Researcher: One asparagine on the target, a nucleoside deoxyribosyltransferase from a viral metagenome, hydrogen-bonds to both CDR1 and CDR3 of our nanobody.

Target: MLKVYVAGKISADTPAEMFANIRRGIALTVDIIRLGHAPYPTFTNFLWSLHEEIPNETFYSMDLAWLASADVMVVVPEGHDQSFGVHELEVPLCEELGIPVCMGIEDFKDWLHKYELLHEKKS

Starting nanobody: QVQLQESGGGLVQAGGSLRLSCAASGTISKFYDMGWYRQAPGKERELVAGILPSGRTGYADSVKSRFTISRDNAKNTVYLQMNSLKPEDTAVYYCAAIYEYGPGLNYWGQGTQVTVSS

Modeller: That is target N56, numbering each chain sequentially rather than by an antibody scheme. Every structure and outcome here is computed, not measured.

Researcher: Take the nanobody mutations S54K+T57I. S54 hydrogen-bonds to target E57, and T57 grazes target F84. Is predicted binding stronger or weaker?

Modeller: Weaker, so the starting design remains the current lead. No reliable pose emerges. Losing serine's hydrogen bond may matter, but neither mutation is isolated.

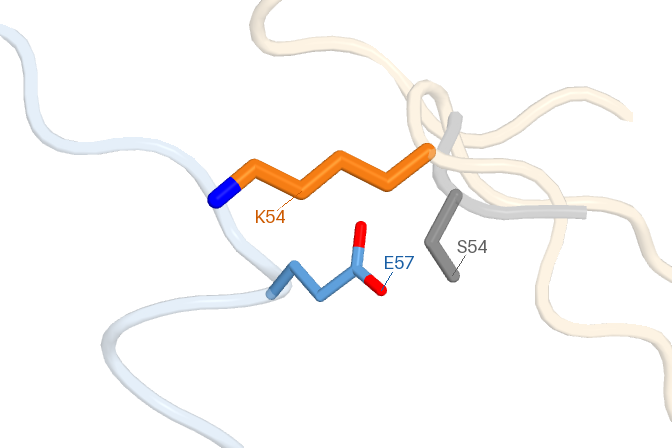
S54K beside target E57, with the old side chain gray, the new one orange and target residues blue. Each close-up shows one of several predicted models, with close polar atoms joined by dashes; the description keeps to bonds found in a majority of the models.

Researcher: In D33H+L52I, D33 hydrogen-bonds to target N56 and Y60, while L52 lies against target E57, Y60 and F84. Does predicted binding drop?

Modeller: No, it stays level, and a tie leaves the current lead in place. H33 keeps the bond to target Y60 and trades N56 for contact with F84. I52, similarly hydrophobic, keeps leucine's partners.

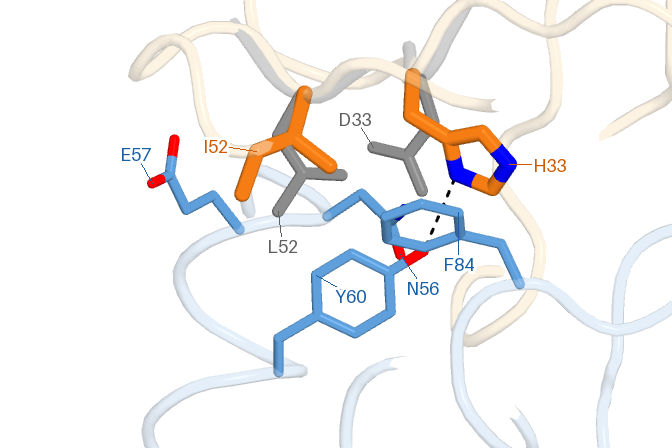
D33H+L52I with target N56, E57, Y60 and F84.

Researcher: R56 rests on target L89, and Y59's backbone bonds to target E88. Is R56I+Y59N likely to harm binding?

Modeller: No, it is predicted to be neutral. Both contacts fade, suggesting neither is essential.

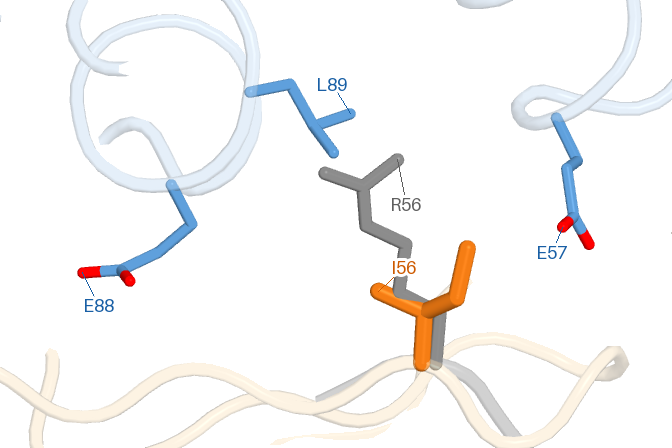
R56I with target E57, E88 and L89.

Researcher: L52K+N106Q changes that leucine beside target Y60 and F84, plus an asparagine bonded to target A12 and D13. Stronger or weaker?

Modeller: Weaker in the prediction, with no dependable pose. A charged lysine may suit the aromatic patch poorly, though the glutamine could contribute.

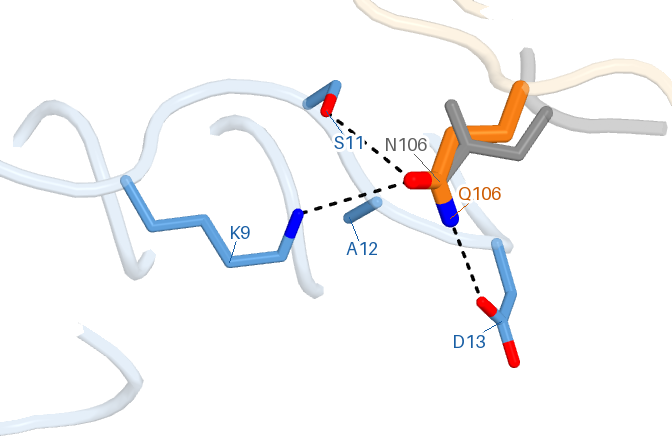
N106Q with target K9, S11, A12 and D13.

Researcher: T57 skims target F84, and L105 covers target D13, T14 and P15. Does binding fall with T57Q+L105F?

Modeller: No, modelled binding holds level. Q57 remains peripheral and F105 finds no lasting contact, so leucine's packing seems dispensable.

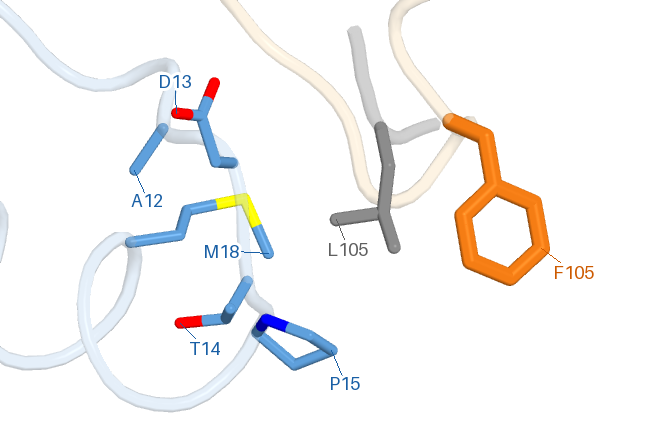
L105F with target A12, D13, T14, P15 and M18.

Researcher: S29 just reaches target E53, and G58 brushes target F84 and E88. Is S29H+G58N likely to hurt?

Modeller: Yes, it is predicted to hurt. Larger side chains might crowd the interface, but without a trustworthy pose the cause stays open.

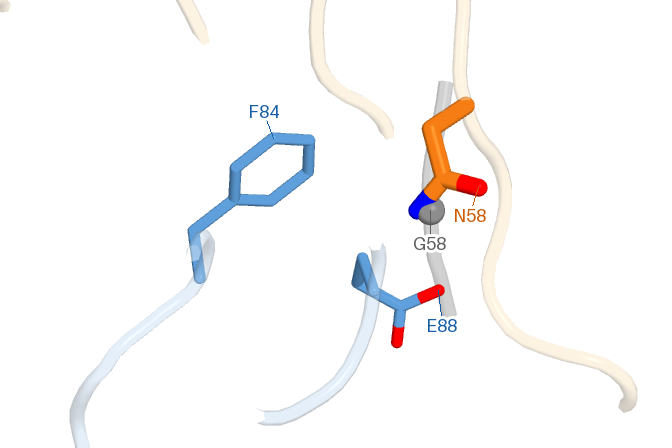
G58N with target F84 and E88.

Researcher: In P53H+I98S, P53 lightly touches target E57, and I98's backbone bonds to target N56. Stronger or weaker?

Modeller: Far weaker, as computed, and the pose is uncertain. Proline's rigidity or isoleucine's hydrophobic bulk may support the binding loops.

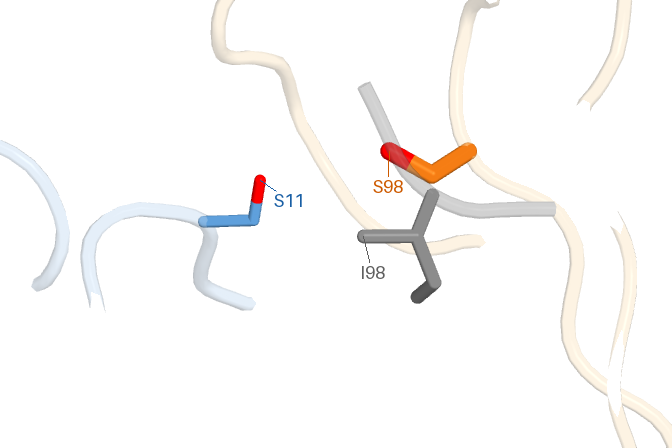
I98S with target S11.

Researcher: G104 grazes target M18, while N106 bonds to target A12 and D13. Does G104W+N106E lower binding?

Modeller: No, predicted binding is about unchanged. W104 meets target S49 and E53, and E106 forms a salt bridge with target K9. Binder W108 loses target D13, perhaps offsetting those gains.

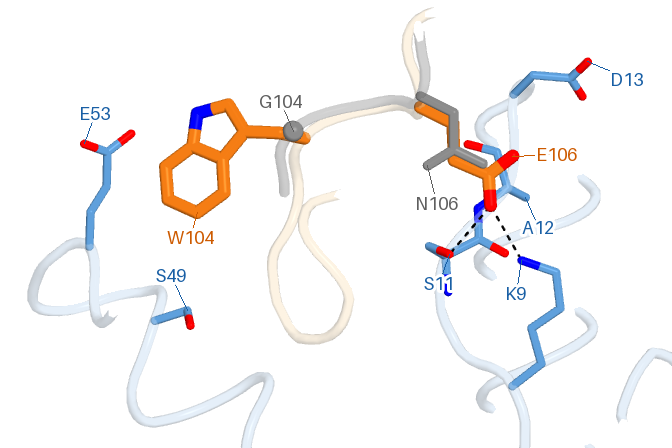
G104W+N106E with target K9, S11, A12, D13, S49 and E53.

Researcher: Y59's backbone bonds to target E88, and Y101 nestles among target I10, N45, F59 and Y60. Is Y59W+Y101A harmful?

Modeller: No, it is expected to be neutral. W59 hardly reaches target E88. A101 still touches target F59 and Y60, and its backbone bonds to target N45 and N56, which may compensate for the missing ring.

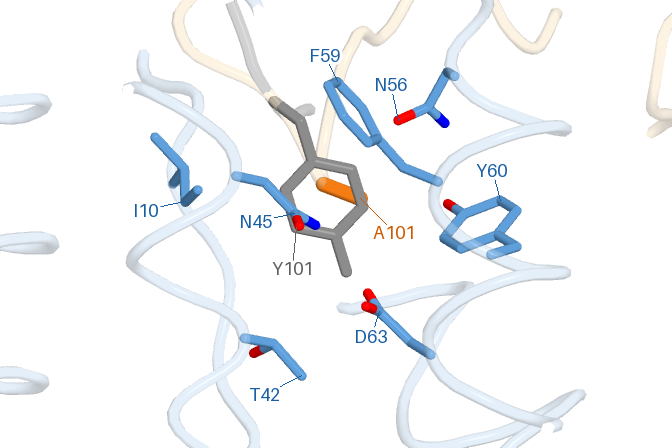
Y101A with target I10, T42, N45, N56, F59, Y60 and D63.

Researcher: Y99K+L105Y replaces a tyrosine loosely touching target S49, E53 and nearby residues, plus the leucine over target D13 to P15. Stronger or weaker?

Modeller: Neither; the predictions are about equal. K99 makes a salt bridge with target E53, while Y105 has no stable partner. An exposed charge pair may gain little over contact with water.

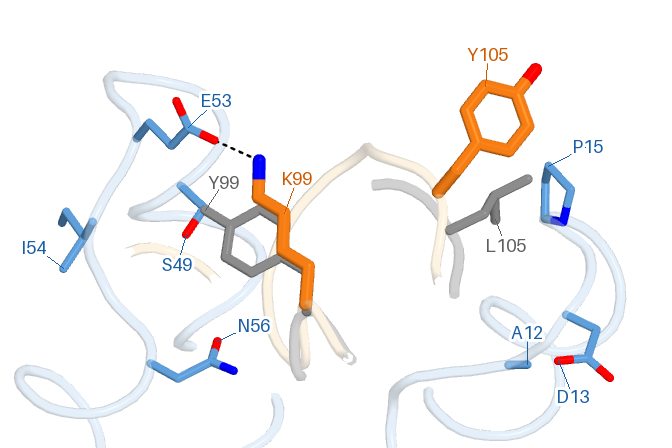
Y99K+L105Y with target A12, D13, P15, S49, E53, I54 and N56.

Researcher: F31 lies across target E53, I54 and P55, its backbone bonded to N56. L105 covers target D13 to P15. Does binding drop with F31I+L105G?

Modeller: No, predicted binding rises greatly, and this candidate becomes the current lead. I31 contacts target E53 and P55 and pairs backbones with N56. G105 has no steady partner, while binder E100 gains packing against target I10 and a backbone bond with S11. Smaller side chains may let the loops settle better. However, similar contacts appear in neutral candidates, so they don't fully explain the gain, and neither mutation earns sole credit.

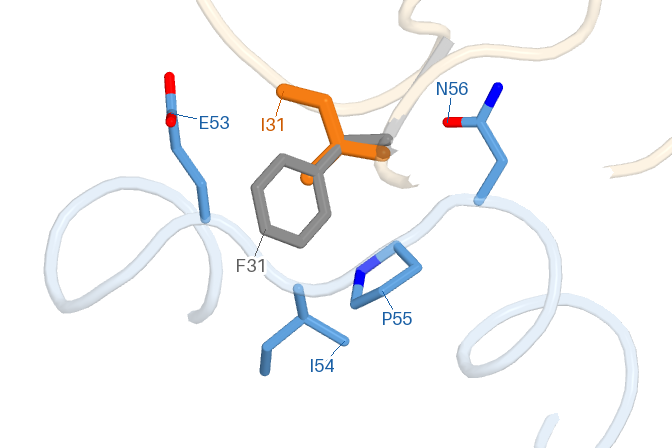
F31I with target E53, I54, P55 and N56.

Researcher: On that lead, K30 brushes target P55, and G102 skims target M18, F46 and S49. Is K30S+G102T likely to do harm?

Modeller: Yes, harm is predicted. Both new residues make only faint contact. Binder P103 gains target P15, M18 and F19, while binder Y101 loses target Y60, suggesting an unfavorable shift in CDR3.

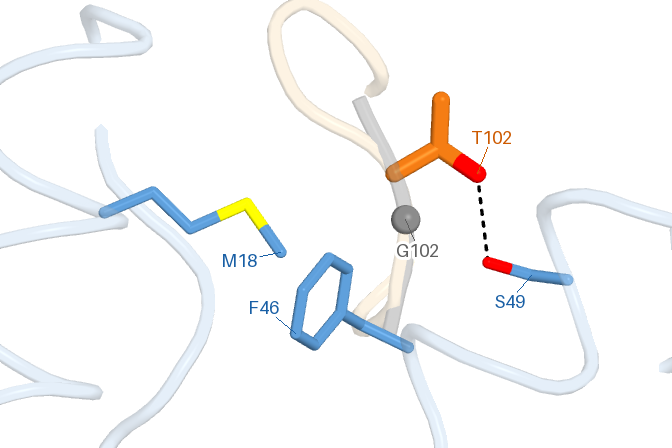
G102T with target M18, F46 and S49.

Researcher: P53R+S54F replaces the proline grazing target E57 and the serine bonded to it. Stronger or weaker?

Modeller: Far weaker by prediction, with no credible pose. This turn probably needs compact residues, and phenylalanine cannot supply serine's hydroxyl to the carboxylate.

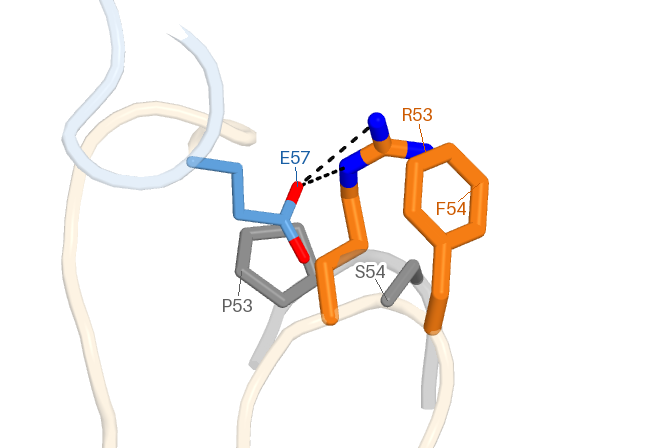
P53R+S54F with target E57.

Researcher: T57 lightly touches target F84, and Y59's backbone bonds to target E88. Does T57V+Y59V reduce binding?

Modeller: No, modelled binding improves, making this the current lead. The valines keep those same contacts, so the contacts don't explain the gain. Valine's preference for beta strands might steady this segment.

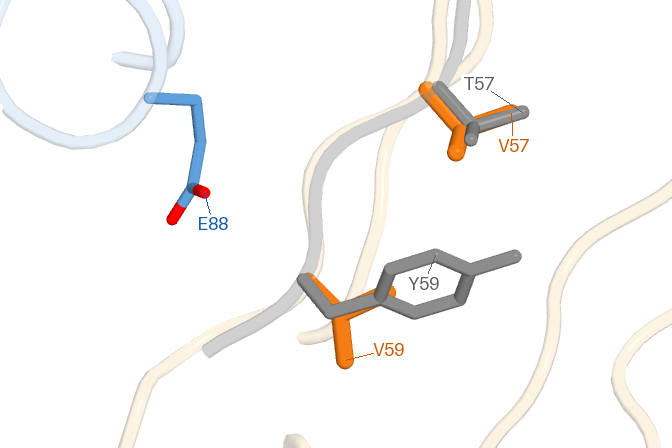
T57V+Y59V with target E88.

Researcher: G102 brushes target M18, F46 and S49, while G104 now lacks a steady partner. Is G102T+G104L harmful?

Modeller: Yes, the predicted harm is large. T102 only grazes target M18, and L104 finds no lasting contact. Binder Y101 again loses target Y60 as binder P103 gains target M18 and F19. That repetition suggests threonine distorts the loop, although it never appears alone.

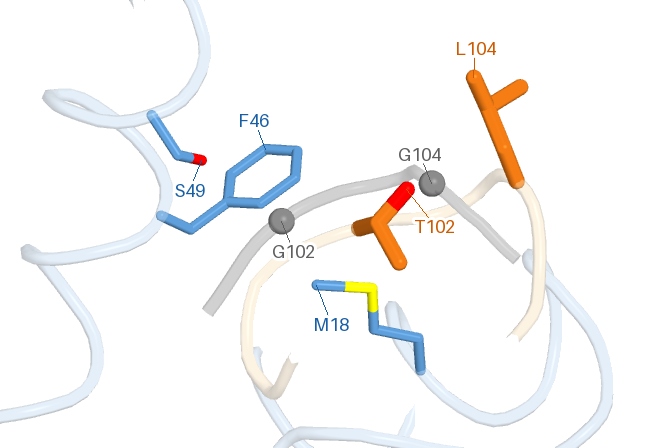
G102T+G104L with target M18, F46 and S49.

Researcher: In I31H+N106Y, I31 contacts target E53 and P55 and pairs backbones with N56. N106 now only skims target S11 and A12. Stronger or weaker?

Modeller: Far weaker, as modelled. H31 hydrogen-bonds to target E53 and Y106 to target K9, but the backbone pairing with target N56 disappears. The new polar contacts may not repay that loss.

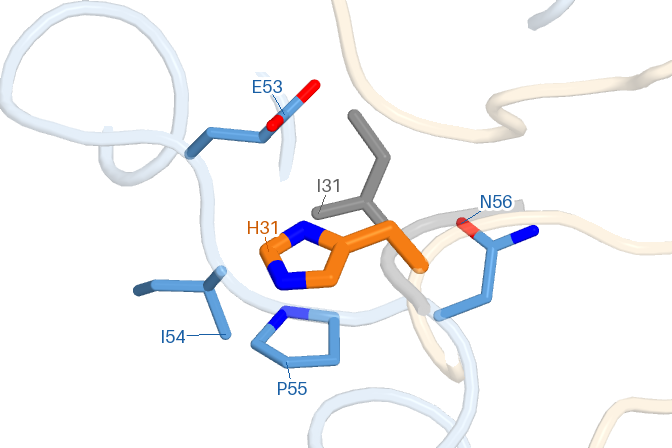
I31H with target E53, I54, P55 and N56.

Researcher: Which candidate is best overall?

Modeller: The one carrying F31I+T57V+Y59V+L105G. Its predicted binding is far better than the starting design's, with moderate confidence in the interface.

Final sequence: QVQLQESGGGLVQAGGSLRLSCAASGTISKIYDMGWYRQAPGKERELVAGILPSGRVGVADSVKSRFTISRDNAKNTVYLQMNSLKPEDTAVYYCAAIYEYGPGGNYWGQGTQVTVSS

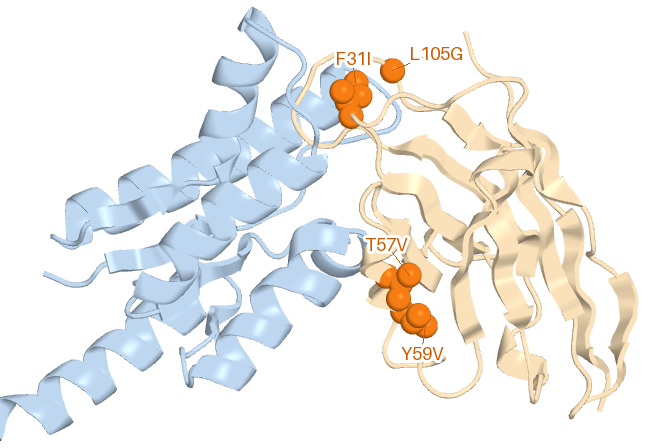
The final complex, with the target pale blue, the binder pale orange and side chains that differ from the start as orange spheres.

Researcher: What does this target want from a binder?

Modeller: The predictions favor hydrogen bonds around target N56, from binder D33 and the backbones of I31, I98 and E100. Acidic E100 also engages the target's K9 to S11 loop. Binder L47 and L52 supply hydrophobic contact with target F84, and small, polar S54 bonds to target E57. Binder Y99, Y101 and P103 add packing, though either tyrosine can be replaced in a neutral candidate.

They also favor isoleucine at binder position 31 together with glycine at 105, and paired valines at 57 and 59. They disfavor candidates with bulky residues at 53 or 54, lysine at 52, serine at 98 or threonine at 102, as well as S29H+G58N and I31H+N106Y. Because every mutation comes with a partner, these single-position preferences remain inferences.